Client: The target is a DUF2141 domain-containing protein from Bacteroidota: MKKLSVILSLIACGLGAQSQDLEVVIKNIQNNKGSILVGLFTSKDSFMKEDFRSEKVKASGSEVIVTFRNLPKGDYAISIIHDEDENGEIDSNLFGIPKEGFGFGNDAMGTFGPPSFDKAKISFMGTKKTEVVNLRYM

The starting nanobody, numbered sequentially along the chain, is: EVQLVESGGGLVQAGGSLGLSCSASGLTFSKYHMGWYRQAPGKQREFVARISKGGSTKYADTVKGRFTISRDNAKNTVYLQMNSLKPEDTAVYYCSSSNVWSPEYWGQGTLVTVSS

In silico complex, binder last:
């Protein structure tokens, strides 16, 4: 009865493009060692300290797509790190293993480090959105 | 402000056991990897154990089989159970937290002394 209506509504939502998804297309991947880590940050104070949400994917090919599903409306700074740890495991950053590839929302660049939160942020209005970020390697 | 506070250090005889705790505040604990390091007088700080945010563990060879790291995300606490203690385990034990985005955070340390 009421449960069947809920199930039908979920099916219909699944058929219509999921309006709360942010796709991040990571381009210019220069090697397939390790993993690509994508972080979303909701404030200046948290930027480059503690992500709101993050995704990790194996580095493969020259580009990968990461999807943040059911993302609330708001502003999000995007930070991306290519962690070339050869085992692709979560413990590589604890020992200061070098991170070679990086990128930010809007392809933002800082002068002597990461860009500001405001330069790296995008506005997510609750409709499906694709943000393209090109990795840079130093 | 992130604070890591170790406790549970003390004097113990060789062959004994001791449990350390580290309480974290000012961070979302479940998003961080946690670790234990130690520094004996006149020596460099060395890795002891770590536990990832997903629960995977790794240990220094010198402590494998004797030490166990664990975490309780509900209590924002990481633990180090130390069994079969030896005099060479004498050190100040430091808690650490890290993620890929930020520098590591460190506690003030707790002294463990193992007498023969």
């Amino acid at each position: 009865m009421k449960k069947l209506s809920v199930i039908l509504s979920l099916i219909a939502c699944g058929l219509g493009a999921q309006s709360q998804d942010l796709e991040v297309v990571i381009k210019n991947i220069q090697n397939n060692k390790g993993s690509i880590l994508v972080g979303l940050f909701t404030s200046k104070d948290s930027f480059m300290k503690e992500d709101f949400r993050s995704e990790k994917v194996k580095a493969s090919g020259s580009e990968v797509i990461v999807t943040f599903r059911n993302l609330p409306k708001g502003d999000y700074a995007i930070s991306i790190i290519h962690d070339e740890d050869e085992n692709g495991e979560i413990d590589s950053n604890l020992f200061g293993i070098p991170k070679e590839g990086f990128g930010f929302g809007n392809d933002a660049m800082g002068t002597f480090g990461p860009p500001s939160f405001d330069k790296a942020k995008i506005s997510f209005m609750g409709t499906k959105k694709t943000e393209v970020v090109n990795l840079r390697y130093m | 402000e992130v604070q890591l506070v170790e406790s549970g250090g003390g004097l113990v005889q060789a062959g004994g056991s001791l449990g350390l705790s580290c309480s974290a505040s000012g961070l979302t604990f479940s998003k961080y990897h946690m670790g234990w390091y130690r520094q004996a007088p006149g020596k460099q700080r060395e890795f002891v154990a770590r536990i990832s945010k997903g629960g995977s563990t790794k240990y220094a060879d010198t402590v494998k089989g004797r030490f166990t790291i664990s975490r309780d995300n509900a209590k924002n606490t990481v633990y180090l159970q130390m069994n079969s203690l030896k005099p060479e385990d004498t050190a100040v034990y430091y808690c650490s937290s890290s993620n890929v985005w930020s520098p590591e955070y460190w506690g003030q340390g707790t002294l463990v002394t193992v007498s023969s």

Consultant: Every structure and outcome here is computed by a predictive model rather than measured.

Client: What happens with the binder mutations S52T/N99G?

Consultant: The modelled interface deteriorates sharply, leaving no reliable placement. In the reference, our starting design, N99 in CDR3 hydrogen-bonds to the backbone of target K49, while S52 in CDR2 only grazes target I90. Glycine removes a side chain and loosens the loop, a plausible cause, though the mutations aren't separated.

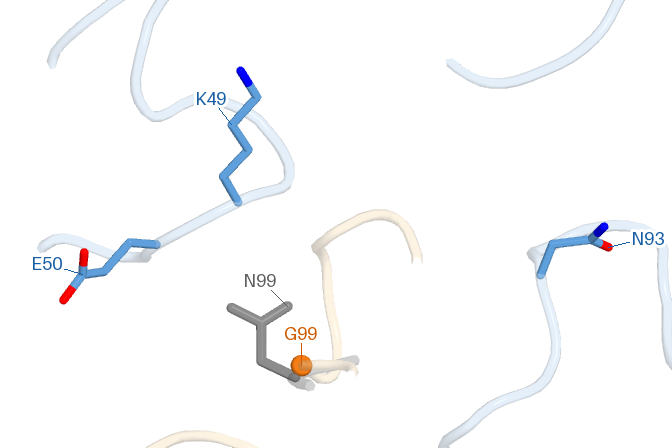
N99G near target K49, E50 and N93, with the old side chain gray, the new one orange and target residues blue. These views use one predicted model apiece and draw its polar contacts as dashes; a bond that most other predictions lack is treated as absent in the text.

Client: And S102F, in CDR3?

Consultant: It comes out far behind in the prediction. The small serine rests against target K49, and with phenylalanine no convincing complex forms. The ring is probably too bulky there.

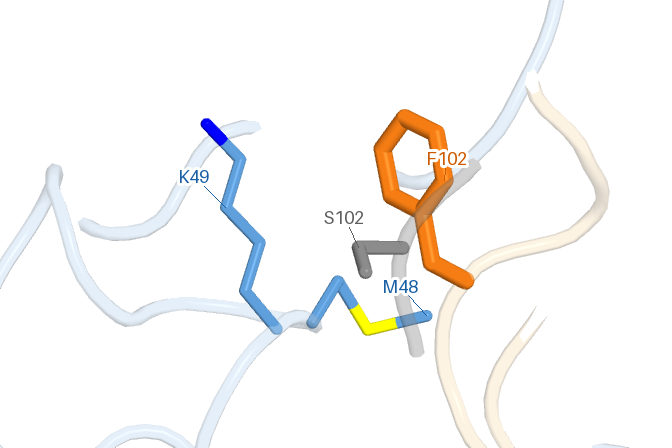
S102F beside target M48 and K49.

Client: How about S56D/N99Q?

Consultant: The modelled interface deteriorates badly, and the docking becomes uncertain. S56 in CDR2 has no lasting contact to lose. Glutamine keeps N99's amide but extends it, perhaps past its backbone partner on target K49. The added negative charge could also matter.

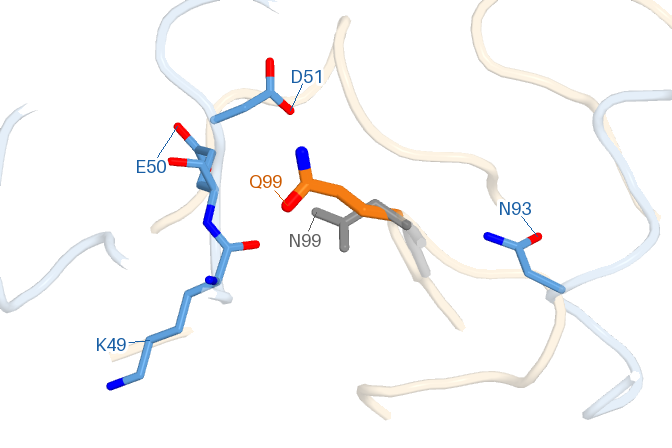
N99Q, laid onto the reference pose, near target K49, E50, D51 and N93.

Client: What does S98I/W101Y do?

Consultant: The pair falls far behind in the prediction, without a dependable pose. S98 merely brushes target L94, but W101 in CDR3 nestles among target L37, V38, G39, F41, M48, S79 and I81 and hydrogen-bonds to target D51. Tyrosine may not fill this largely hydrophobic pocket, although isoleucine may share the blame.

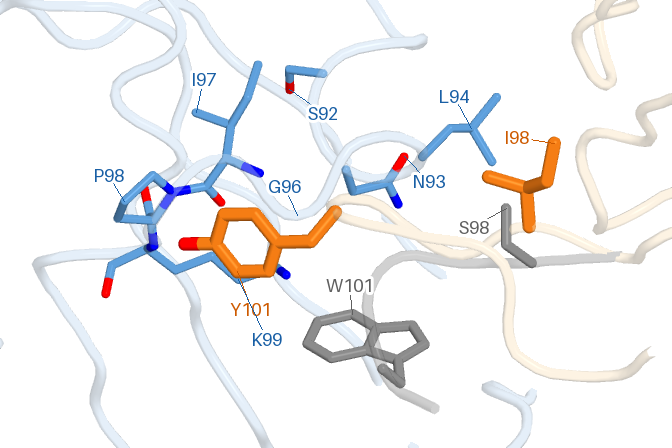
S98I/W101Y, laid onto the reference pose, with target residues including N93, L94 and I97.

Client: And K31N/W101F?

Consultant: The modelled interface deteriorates severely, with no trustworthy arrangement. K31 in CDR1 lies against target E50 and hydrogen-bonds to the backbone of target D51 and F52, which asparagine may not reach. Phenylalanine lacks tryptophan's size and ring NH. Either loss could be responsible.

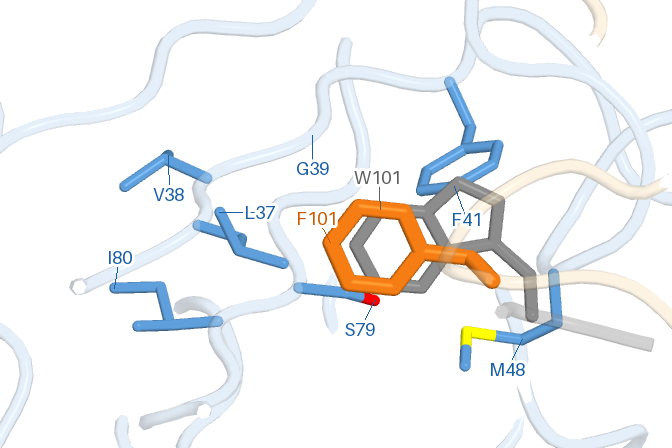
W101F among target residues including L37, F41 and M48.

Client: What about R50K/V100Q?

Consultant: It comes out level, so the reference stays. In CDR2, position 50 trades contact with target D91 and F95 for target I90. In CDR3, position 100 moves from target I81 to L37 and gains a hydrogen bond to target D83, while binder S102 leaves target K49. Gains and losses seem to cancel.

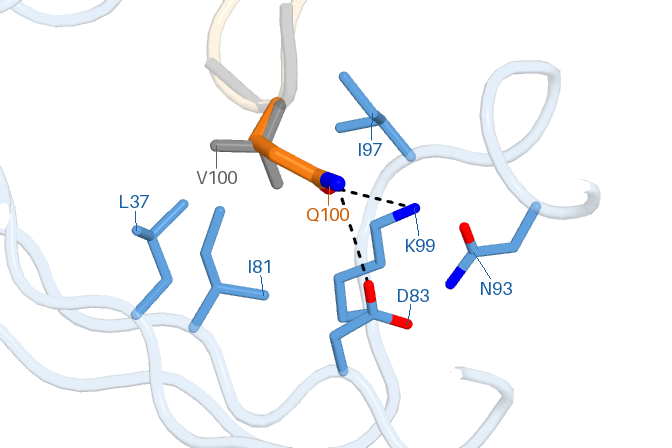
V100Q near target L37, I81 and D83.

Client: What comes of N99T?

Consultant: The modelled interface improves, making this the new reference. Threonine keeps the hydrogen bond to the backbone of target K49 and also presses against that residue, as the pose shifts. A short, branched polar side chain apparently offers both bonding and a snug fit, which glycine and glutamine may not.

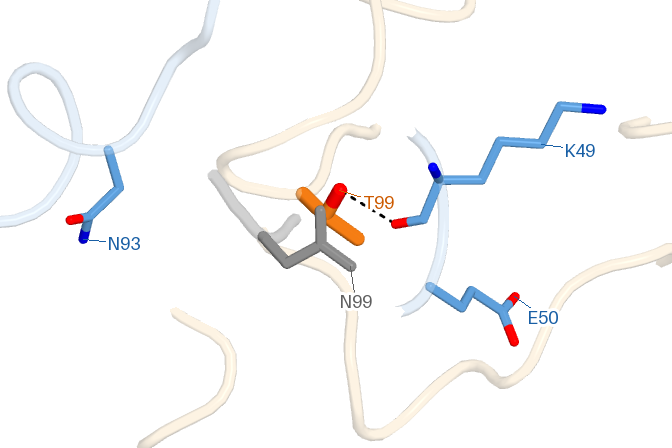
N99T near target K49, E50 and N93.

Client: And K53R, in CDR2?

Consultant: The prediction is essentially unchanged, and the mutation isn't kept. Lysine has no persistent partner, whereas arginine, in a shifted pose, forms a salt bridge with target D51 and a hydrogen bond to target S54. The contacts don't explain why nothing is gained.

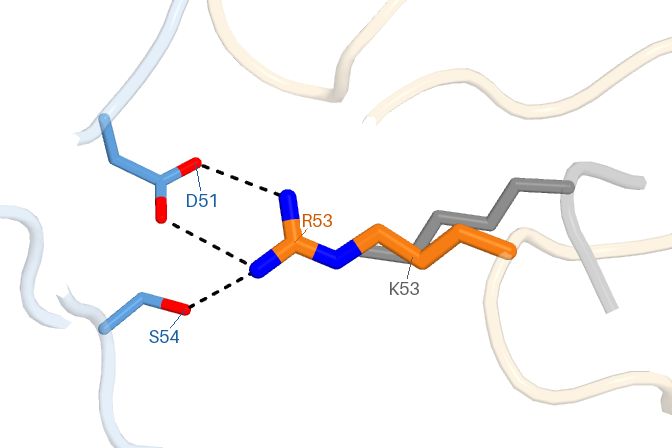
K53R with target D51 and S54.

Client: How does H33Q/W101N fare?

Consultant: It lands far behind in the prediction, with no settled position. H33 in CDR1 has no stable contact in this reference, while W101 still fills its pocket. Small, polar asparagine would leave that hydrophobic surface uncovered, which is the likelier cause.

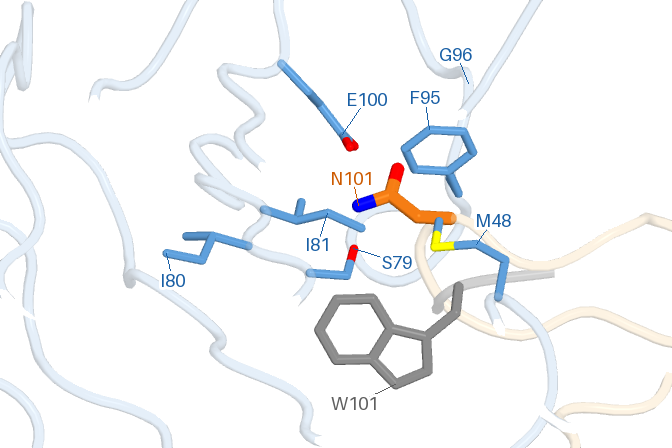
W101N, laid onto the reference pose, with target residues including M48, S79, I80 and I81.

Client: What about S56G/E104I?

Consultant: The modelled interface deteriorates. Position 56 has no regular contact before or after. Isoleucine in CDR3 reaches target L94, where glutamate held nothing, and the pose moves. The added hydrophobic contact doesn't account for the decline.

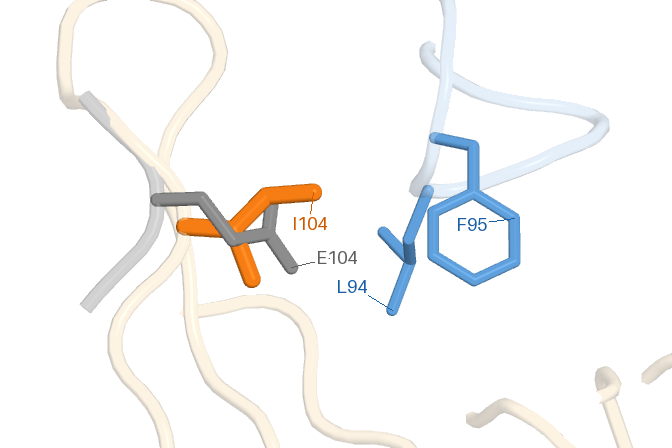
E104I near target L94 and F95.

Client: And V100N/S102M?

Consultant: That comes out a long way behind in the prediction, and no credible pose remains. In this reference, V100 leans on target L37, and S102 shares a backbone-to-backbone hydrogen bond with target M48. Such a close approach may leave no room for methionine, echoing S102F, and asparagine may suit the leucine poorly.

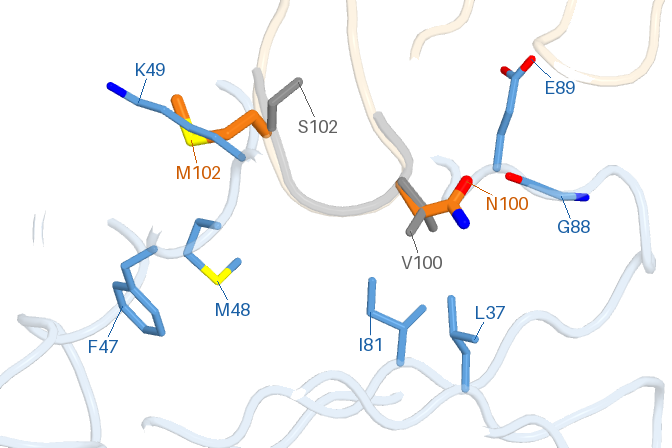
V100N/S102M with target residues including L37, M48 and K49.

Client: What happens with Y32P/V100I?

Consultant: The modelled interface deteriorates greatly, losing any clear docking. Y32 in CDR1 lies against target E50 and hydrogen-bonds to it. Proline lacks the aromatic ring and hydroxyl and may distort the loop. Isoleucine beside target L37 looks the milder change, but it isn't isolated.

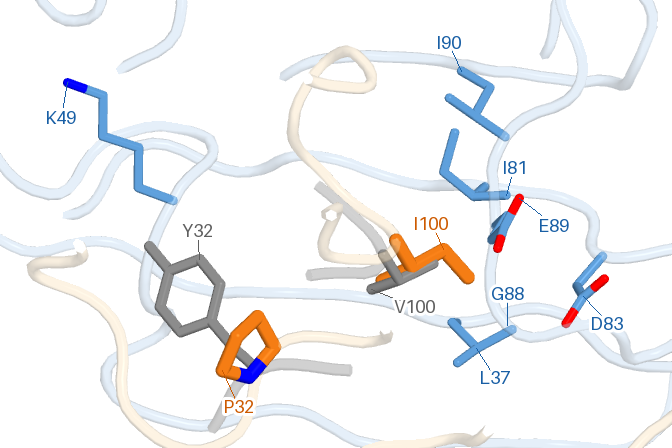
Y32P/V100I with target residues including L37, K49 and I81.

Client: How about S98K/Y105F, both in CDR3?

Consultant: This pair comes out ahead in the prediction and becomes the reference. Position 98 goes from no firm contact to a light touch on target D91, while position 105 gives up a faint contact with target K49. Lysine may suit the acidic surroundings, but these slim contacts don't settle which mutation helps.

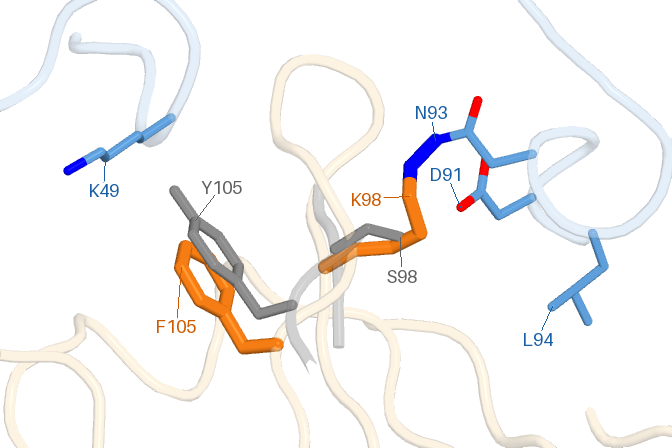
S98K/Y105F near target K49, D91, N93 and L94.

Client: And L27F/S56T?

Consultant: The modelled interface deteriorates, so neither is kept. Position 27 in CDR1 skims target E50 either way, and position 56 loses its light contact with target E89 and I90. As the pose shifts, binder K31 settles against target E50, but binder Y32 loses its hydrogen bond there, possibly the costlier change.

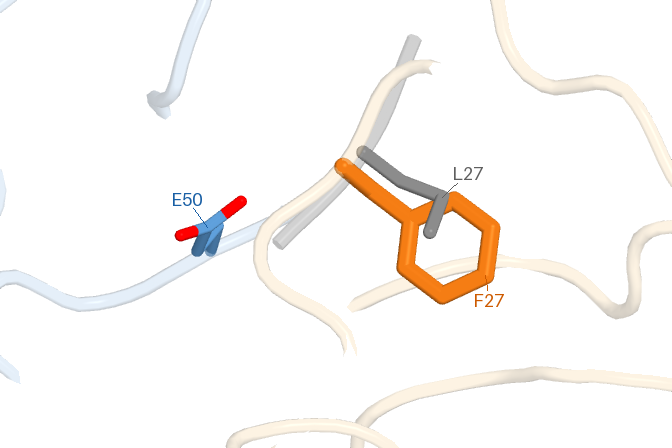
L27F beside target E50.

Client: What does K53R/V100P give?

Consultant: It pulls ahead in the prediction and is the new reference. Arginine again bonds to target D51 and S54, and proline keeps valine's contact with target L37. The pose adjusts, and binder K31 gains a hydrogen bond to the backbone of target F52. Since K53R alone made no difference on an earlier reference, proline or the combination probably matters, perhaps by stiffening the loop beside W101.

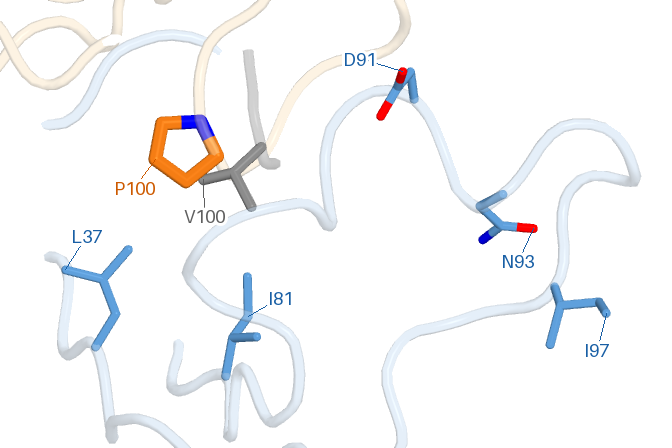
V100P with target residues including L37, I81 and I97.

Client: And S52T/S56N?

Consultant: The modelled interface holds about even, and the reference stands. Neither position engages the target consistently, before or after. Elsewhere, binder H33 gains a hydrogen bond to the backbone of target G88, and binder K98 a salt bridge with target E89, without net benefit. This tolerance of S52T points toward N99G as the first round's problem, though the background differs.

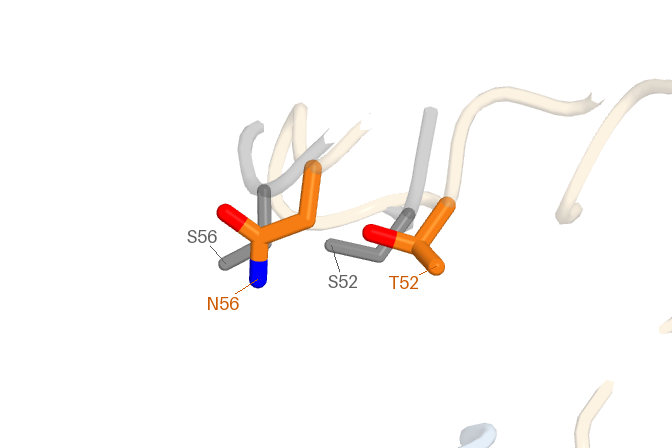
S52T/S56N, with no target residue close enough to be drawn.

Client: Which design is best overall?

Consultant: The one carrying K53R/S98K/N99T/V100P/Y105F comes out far ahead of the start, with a confidently predicted interface: EVQLVESGGGLVQAGGSLGLSCSASGLTFSKYHMGWYRQAPGKQREFVARISRGGSTKYADTVKGRFTISRDNAKNTVYLQMNSLKPEDTAVYYCSSKTPWSPEFWGQGTLVTVSS

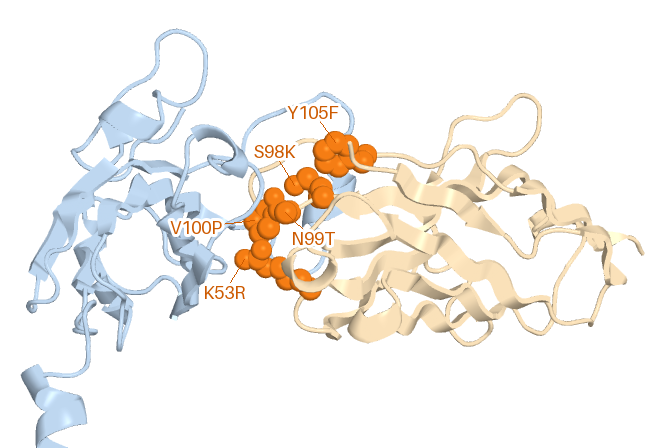
The whole final complex, with the target pale blue, the binder pale orange and side chains that differ from the start as orange spheres.

Client: What does this target want from a binder?

Consultant: The predictions favor tryptophan at binder position 101, filling the pocket around target L37, F41, M48 and I81 and hydrogen-bonding to target D51. Every replacement falls far behind, though each has a companion mutation. Around it, they favor threonine at 99 against target K49, proline at 100 against target L37, and a small residue at 102.

The target loop from K49 to F52 calls for polar partners. Binder T28 and Y32 hydrogen-bond to target E50, while binder K31 and R53 form salt bridges with target D51. Binder H33 against target I90 and binder R50, bonded to the backbone of target N87, complete the interface. Lysine at 98 and phenylalanine at 105 are favored as a pair.

The predictions argue against shrinking W101, adding bulk at 102, putting glycine or glutamine at 99, and disturbing Y32's hold on target E50. An extra contact alone is no assurance of a better modelled interface.